# Fitting an antibody to a Zobellviridae coil-containing protein

Take a look at one glutamate. It sits on a loop of our target, a coil-containing protein from an unclassified Zobellviridae virus, and our starting antibody Fv surrounds it with hydrogen bonds. Everything you will hear, structures and binding outcomes alike, is a computer's prediction rather than a measurement.

Here is the target: MATSKITMAHAQGISGYDANGVRFGVFHGQIVDLKKTPSGCNIILETGEKISMDMCFNRLGKILKDTRGQ

Here is the starting Fv: VH: EVQLVQSGGDLVQPGGSLRLSCAVSGFTFSSYSMTWVRQAPGRGLEWVSLITTASVTYYADSVKGRFTISRDNSKNTLYLQMNSLRVEDTAVYYCARRLRLFSSEGNGGYWGQGTLVTVSS VL: DIQMTQSPSALSASVGDRVTITCQASQDILTFLNWYQQKPGKAPKLLIYDASKLQTGVPSRFSGGGSGTDFTFTISSLQPEDIATYYCHQGVSAPETFGQGTKVELK

The two are predicted to dock like this:
Amino acid sequence: MATSKITMAHAQGISGYDANGVRFGVFHGQIVDLKKTPSGCNIILETGEKISMDMCFNRLGKILKDTRGQ
Amino acid sequence: EVQLVQSGGDLVQPGGSLRLSCAVSGFTFSSYSMTWVRQAPGRGLEWVSLITTASVTYYADSVKGRFTISRDNSKNTLYLQMNSLRVEDTAVYYCARRLRLFSSEGNGGYWGQGTLVTVSS
Amino acid sequence: DIQMTQSPSALSASVGDRVTITCQASQDILTFLNWYQQKPGKAPKLLIYDASKLQTGVPSRFSGGGSGTDFTFTISSLQPEDIATYYCHQGVSAPETFGQGTKVELK
Repeated sequence: MATSKITMAHAQGISGYDANGVRFGVFHGQIVDLKKTPSGCNIILETGEKISMDMCFNRLGKILKDTRGQ
Repeated sequence: EVQLVQSGGDLVQPGGSLRLSCAVSGFTFSSYSMTWVRQAPGRGLEWVSLITTASVTYYADSVKGRFTISRDNSKNTLYLQMNSLRVEDTAVYYCARRLRLFSSEGNGGYWGQGTLVTVSS
Repeated sequence: DIQMTQSPSALSASVGDRVTITCQASQDILTFLNWYQQKPGKAPKLLIYDASKLQTGVPSRFSGGGSGTDFTFTISSLQPEDIATYYCHQGVSAPETFGQGTKVELK
């Protein structure tokens, strides 16, 4: 059951809650890798920081591309 | 004008070491992740390594533990330290500015001219 | 890791021909796919990014399409200067990976 969610999406980035319910915010430019996992997806940042999402890769990737375009 | 000027290629014996350099101008070097990509003679392109703007590093499995990517932002220079070289490391090595995942425009496709590393007895 | 499978590995075509190259990813990569052209002795040149977007300065006879796992690259009317090897590439997930390449030759 997915517990992560995106609560705000805008041209510069997204924010929401990760798979552990921890609040996060990232700019599109901070993302170095988007890694598929068995339970969802990890967002990997320029700092090496990892945001674990139980949202599927395709859904998260589409949100990120669509909000960058908007 | 963007330029990535490479140096350091040579002929070395197996087990040897070599450091490649990539001098960058024409963009704010510290703001971009950088990559190394290699191409063995007559073969396709192979990604080697990535270094982020925060100097976090990633490597292809074939070079992990032997190669070290680094950057010196004060000198606008990217490096690849290659240790324990093997014959299969023989290739032209390219430095490149990494394509951004979420850029609203093209990344320009900025690559160095390539430098040949030959590993043979 | 994401594997990129390109086909054909080589083709011969005449000036003016339509050339189509395909690339298949081992997992869904949305539109995170790029196409490079490489001529002998030269660094690769980015032609297409984000599956279908033409890089600045690239002639309009080049185009790309697809999403998910299946992608195509098309030269609408082959010119002599288009003789090169073409590579698809994904940079969405490390290790970044390239297709095997497609050599395009004049018939």

HC and LC mark the antibody's heavy and light chains, each numbered sequentially rather than by an antibody scheme. Residues without a chain label belong to the target.

Our glutamate is E46, held by HC S33, T52 and T53. Nearby, CDR-H3 and CDR-L3 meet the strand from V32 to K35. CDR-L1 and CDR-L2 face the helical stretch from F57 to K65, and CDR-H3 also reaches R68 in the tail. A script picks the mutations, and each trial builds on the best design so far, the incumbent.

## 1. LC P95I

We begin in CDR-L3, where LC P95 only grazes K35, and substitute isoleucine. The change is predicted to strengthen binding, so it enters the incumbent.

The isoleucine makes no lasting target contact. However, HC L101 now packs against I31 and V32, and LC A94 against D33, while LC A94 loses its hydrogen bond to K35 and HC V56 leaves G48. Removing proline's backbone constraint may let the loops settle better along the strand.

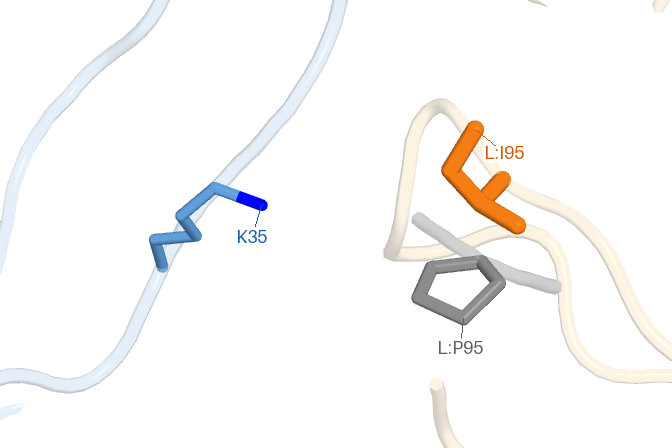
LC P95I beside K35, with the old side chain gray, the new one orange and target residues blue. Throughout, dashed lines are the polar contacts of just the one model drawn; the text follows the consensus of the predictions, so the two can differ.

## 2. HC S103G

Next, glycine replaces HC S103, a CDR-H3 residue that brushes R68. Predicted binding is essentially unchanged, and the incumbent stays.

Glycine brushes R68 just as lightly, suggesting that the serine side chain contributes little here.

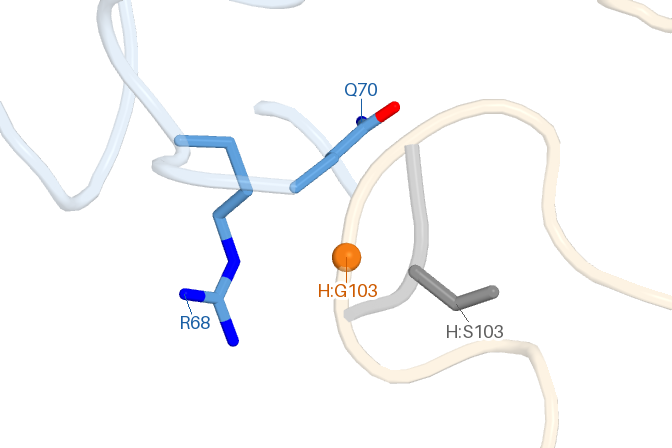
HC S103G with target R68 and Q70.

## 3. HC L101H

HC L101, also in CDR-H3, lies against I31, V32 and D33. What does histidine do there? The model sees no real difference in binding, so we keep leucine.

The strand packing disappears, and HC F102 stops packing on H28 and L64. In exchange, HC H101 and S104 hydrogen-bond to R68, and the HC F102 backbone to H28. The new polar contacts seem to offset the lost packing.

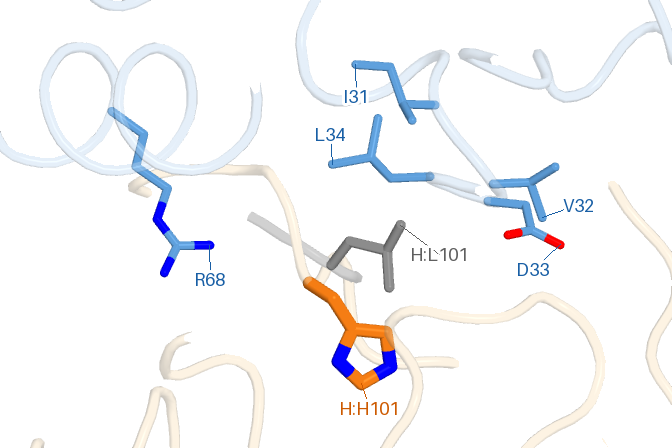
HC L101H with the target's I31 to L34 and R68.

## 4. HC F102E

Its neighbor, HC F102, nestles among H28, I31, L64, K65 and R68, and now becomes glutamate. This is predicted to weaken binding sharply, and we discard it.

The model cannot place the antibody with confidence, so we have no new contacts to read. A negative charge might look attractive near lysine and arginine, but the ring probably serves to cover I31, L64 and the hydrocarbon stems of those basic residues. A carboxylate does that poorly.

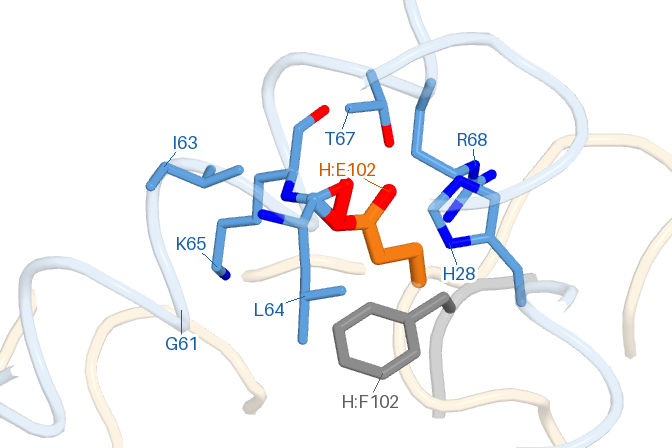
HC F102E with target residues including H28, L64, K65 and R68.

## 5. HC L50I, HC Y58R, HC R98S, LC D28S

In CDR-H2, HC L50 skims V32, and HC Y58 skims V32 and I44. HC R98 packs on V32 and hydrogen-bonds to its backbone, while LC D28 hydrogen-bonds to N58. With all four replaced, predicted binding comes out about level, and the incumbent holds.

Yet the antibody sits differently. None of the new HC residues keeps a steady contact, and LC S28 hydrogen-bonds to Q12. Because the pose has changed, we cannot conclude that the old contacts are dispensable in the original one.

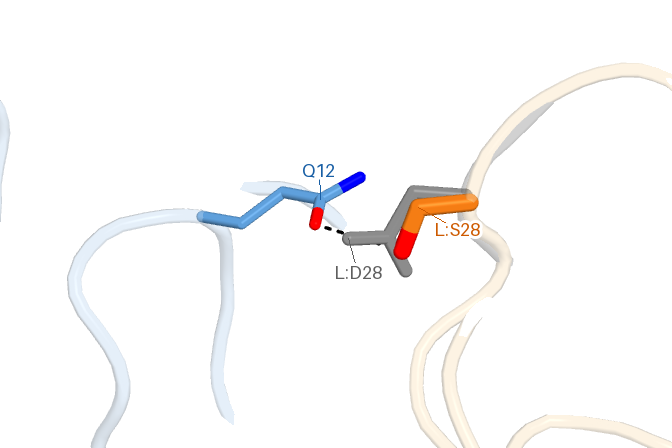
LC D28S near target Q12, with the old binder laid onto the new pose.

## 6. HC A54K, HC S103Y, LC S93H, LC A94H

Here, small residues give way to larger ones. HC A54 rests on T47, HC S103 brushes R68, LC S93 grazes D33, and LC A94 packs on D33 with a backbone hydrogen bond. The set is predicted to weaken binding greatly and is dropped.

No reliable pose emerges. Crowding is plausible, but we cannot blame any one mutation.

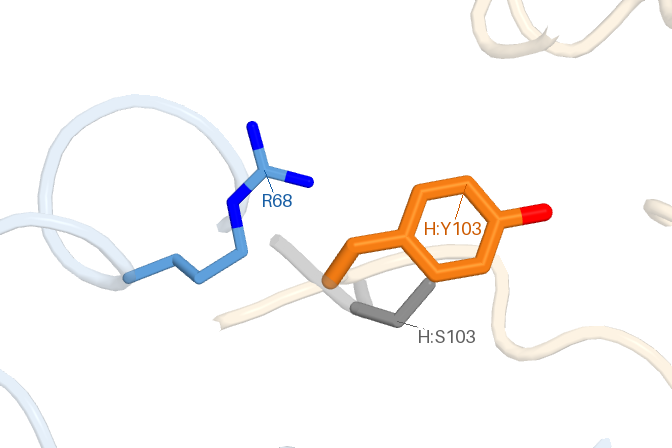
HC S103Y near target R68, with the variant laid onto the earlier pose.

## 7. LC S93H

Now take one of those mutations alone: histidine for the CDR-L3 serine that grazes D33. It is predicted to strengthen binding, giving us a new incumbent.

LC H93 packs against K35, apparently reaching surface that serine is too short to cover. So a rejected combination can contain a useful mutation.

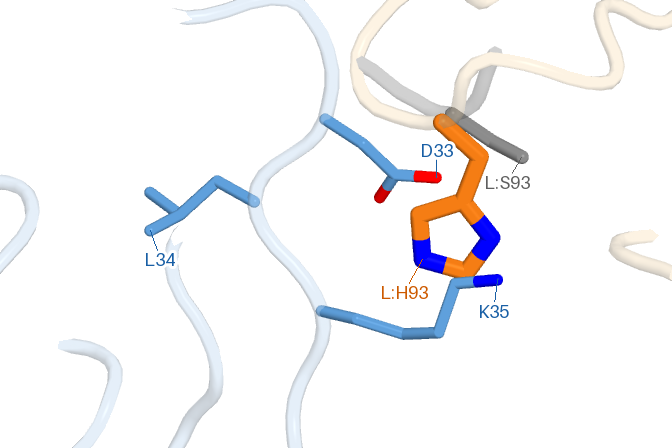
LC S93H with target D33, L34 and K35.

## 8. HC T53V, HC F102I, HC S103P, LC H93I

HC T53 hydrogen-bonds to E46, HC F102 occupies its patch around L64, and LC H93 leans on K35. In this incumbent, the HC S103 backbone hydrogen-bonds to Q70. Replacing them together brings a steep fall in predicted binding, and we keep none of it.

The complex has no trustworthy pose. Valine lacks threonine's hydroxyl, isoleucine lacks an aromatic face, and proline lacks a backbone NH. Any of these losses could matter.

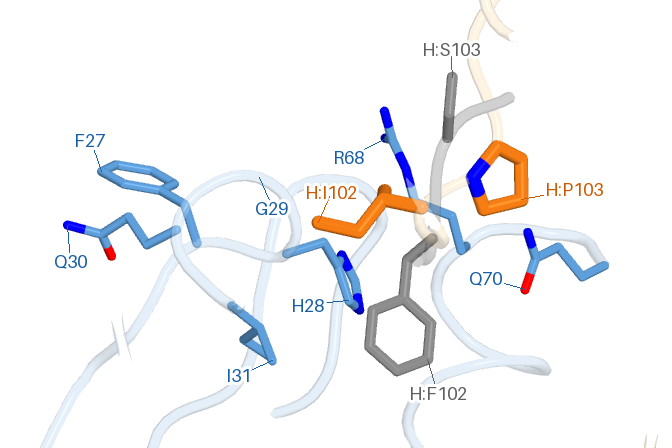
HC F102I and S103P near target H28, I31, R68 and Q70, with the variant laid onto the earlier pose.

## 9. HC V56A, HC S103G, LC T31V, LC V92H

HC V56 packs on T47, HC S103 reaches Q70, and LC T31 hydrogen-bonds to K65. LC V92 lies against L34, their backbones hydrogen-bonded. Mutating these is predicted to weaken binding severely, so the incumbent remains.

The model finds no convincing arrangement. HC S103G was neutral in an earlier background, which casts suspicion on the others without singling one out.

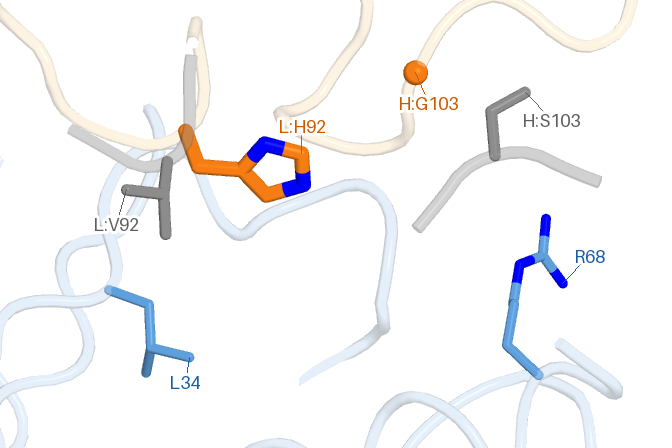
LC V92H and HC S103G near target L34 and R68, with the variant laid onto the earlier pose.

## 10. LC A94V

LC A94 packs on D33 and hydrogen-bonds to it through the backbone. With valine there, predicted binding hardly moves, and alanine stays.

Valine keeps both interactions and also reaches V32, while LC H93 gains a hydrogen bond to D33. But LC V92 loses its backbone bond to L34, so the gains and the loss may cancel.

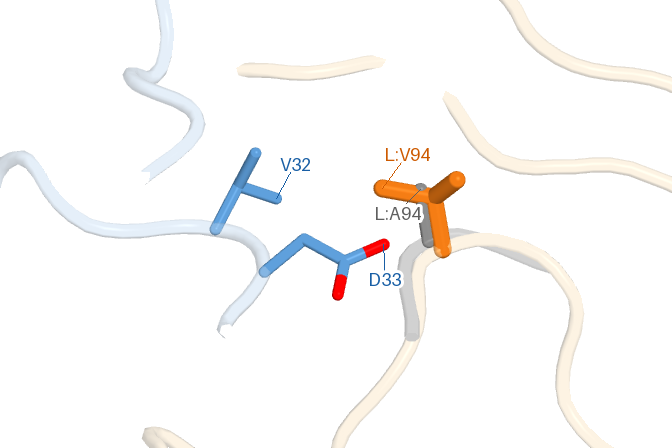
LC A94V with target V32 and D33.

## 11. HC T53H, HC V56K, LC L30S, LC F32E

This trial alters both sides of the site. HC T53 bonds to E46 and HC V56 covers T47. In CDR-L1, LC L30 packs on F57, N58 and G61, and LC F32 on K65. The prediction is much weaker binding, and the variant is set aside.

We get no dependable pose. Swapping hydrophobic side chains for polar or charged ones may strip away useful packing, though the loss of HC T53 could also be responsible.

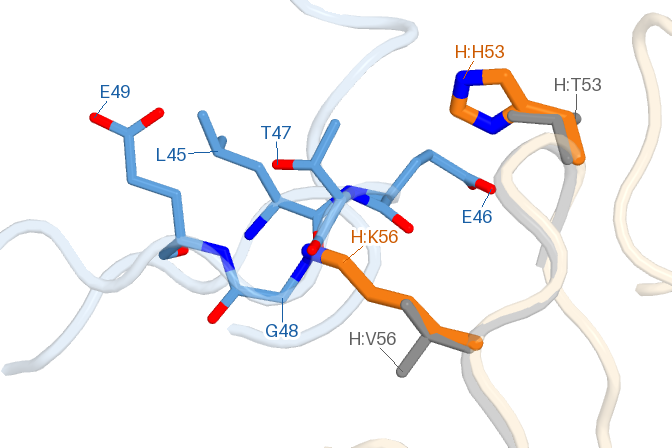
HC T53H and V56K near target E46, T47 and G48, with the variant laid onto the earlier pose.

## 12. HC S103A, HC S104P, LC F32P, LC V92L

HC S103 bonds to Q70, and HC S104 only skims R68. LC F32 packs on K65, and LC V92 pairs with L34. Together, these mutations are predicted to strengthen binding substantially, and all four join the incumbent.

HC P104 now packs along R68, G69 and Q70. HC L101 makes a backbone hydrogen bond to R68, and HC R100 packs on R68 despite their like charges. LC L92 trades L34 for F57.

There are losses too. HC A103 gives up Q70, LC P32 has no steady contact, HC L101 leaves V32, and HC F102 leaves H28 and I31. Better coverage of the tail and F57 may outweigh these, but no mutation can claim the credit alone.

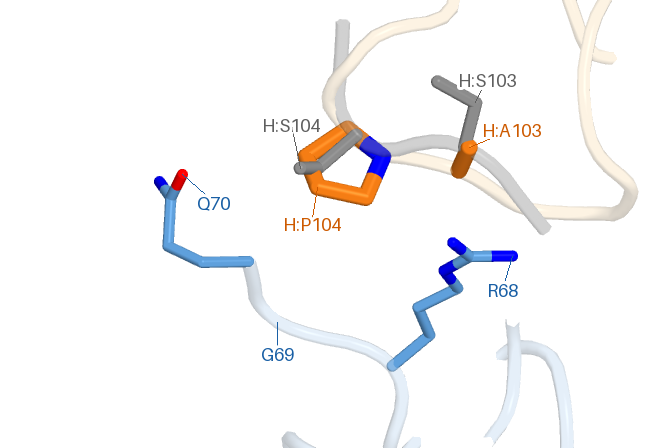
HC S104P and S103A with target R68, G69 and Q70.

## 13. HC T53V, HC V56G, LC D50N, LC L92I

HC T53 and V56 hold E46 and T47, LC D50 in CDR-L2 forms a salt bridge with K65, and LC L92 packs on F57. Predicted binding drops heavily when all are changed, leaving the incumbent in place.

The pose is too uncertain to interpret. Removing a hydroxyl near E46, packing at T47 and the charge opposite K65 may be too much at once.

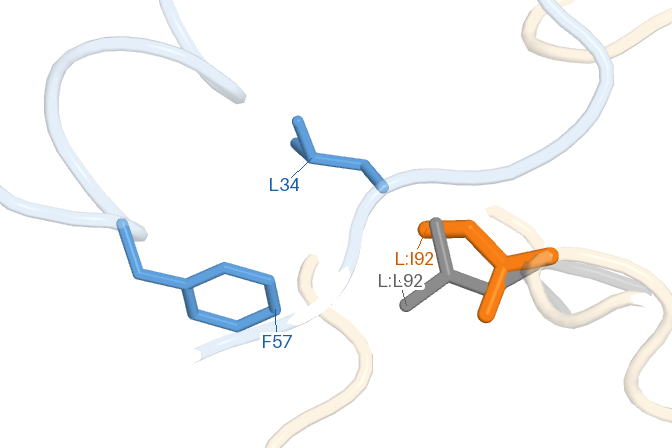
LC L92I near target L34 and F57, with the variant laid onto the earlier pose.

## 14. HC T52Y

HC T52, in CDR-H2, packs on E46 and hydrogen-bonds to its backbone. Tyrosine also has a hydroxyl, but on a much larger frame. The swap is predicted to weaken binding drastically, and threonine stays.

The ring packs on V32 and E46, but the bond to the E46 backbone is gone. So are the hydrogen bonds to E46 from HC S33 and the HC T53 backbone. HC L101 shifts from I31 to V32. The added bulk probably pries the network apart.

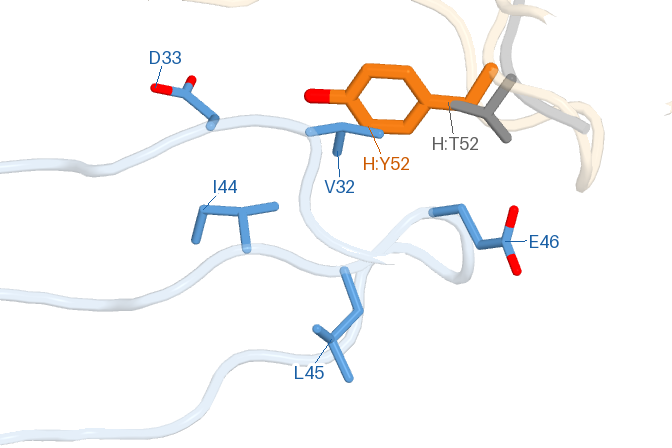
HC T52Y with target residues including V32, I44 and E46.

## 15. HC T53G, HC R98K, HC L101M, LC L92I

HC T53 hydrogen-bonds to E46, and HC R98 to the V32 backbone. HC L101 packs on I31 and bonds to R68, while LC L92 covers F57. This combination is predicted to weaken binding, and we pass it over.

HC M101 adds packing on D33, and LC I92 engages L34 as well as F57. But HC G53 and K98 barely reach their former partners. The hydrogen bonds from HC S33 to E46, LC D28 to N58 and LC H93 to D33 also vanish. The extra packing apparently cannot repay those losses.

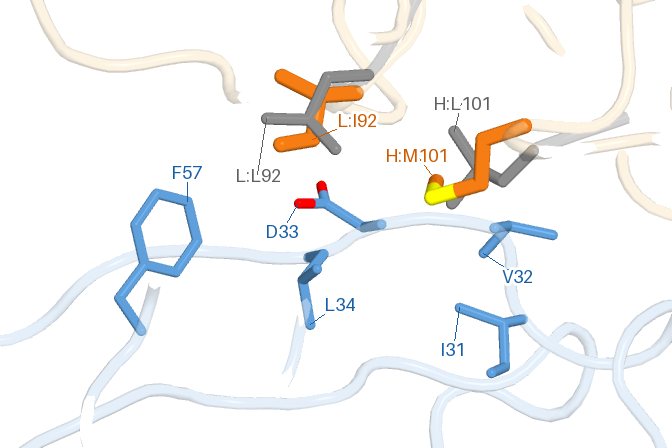
HC L101M and LC L92I with the target's I31 to L34 and F57.

## What this target wants

The best design is the incumbent from trial 12, carrying HC S103A and S104P with LC F32P, V92L, S93H and P95I. Its modelled interface is confident, and it is predicted to bind far more strongly than the start.

Here is its sequence: VH: EVQLVQSGGDLVQPGGSLRLSCAVSGFTFSSYSMTWVRQAPGRGLEWVSLITTASVTYYADSVKGRFTISRDNSKNTLYLQMNSLRVEDTAVYYCARRLRLFAPEGNGGYWGQGTLVTVSS VL: DIQMTQSPSALSASVGDRVTITCQASQDILTPLNWYQQKPGKAPKLLIYDASKLQTGVPSRFSGGGSGTDFTFTISSLQPEDIATYYCHQGLHAIETFGQGTKVELK

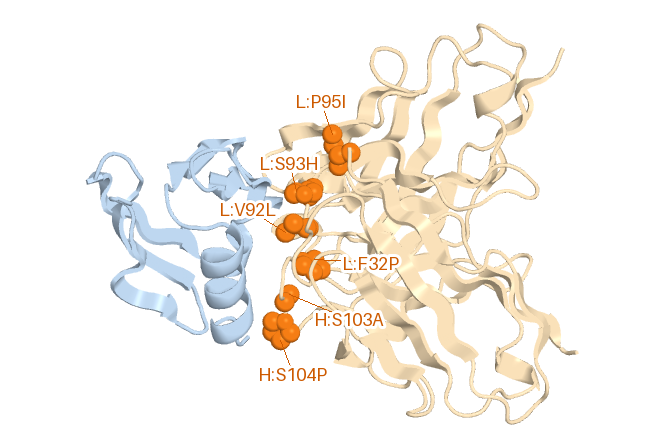
The final complex, with the target pale blue, the binder pale orange and side chains that differ from the start as orange spheres.

So, back to our glutamate. The predictions favor small hydroxyl-bearing residues around E46, at HC S33, T52 and T53, with HC A54 and V56 covering T47. Every variant replacing HC T53 fares worse, although none tests it alone.

Along the strand, they favor histidine at LC 93 against D33 and K35, and isoleucine over proline at LC 95. The best design also keeps HC R98 bonded to V32 and LC A94 to D33.

On the helical face, they favor hydrophobic cover, with HC F102 on L64 and K65, and LC L30 and L92 on F57. Polar partners sit alongside, LC D28 for N58 and LC D50 for K65. At the tail, HC L101 and P104 engage R68. The support for HC P104 and LC L92 comes only from a combined change.

Above all, the predictions argue against bulk at HC 52, a negative charge at HC 102, and giving up the hydrogen bonds around E46 for extra packing.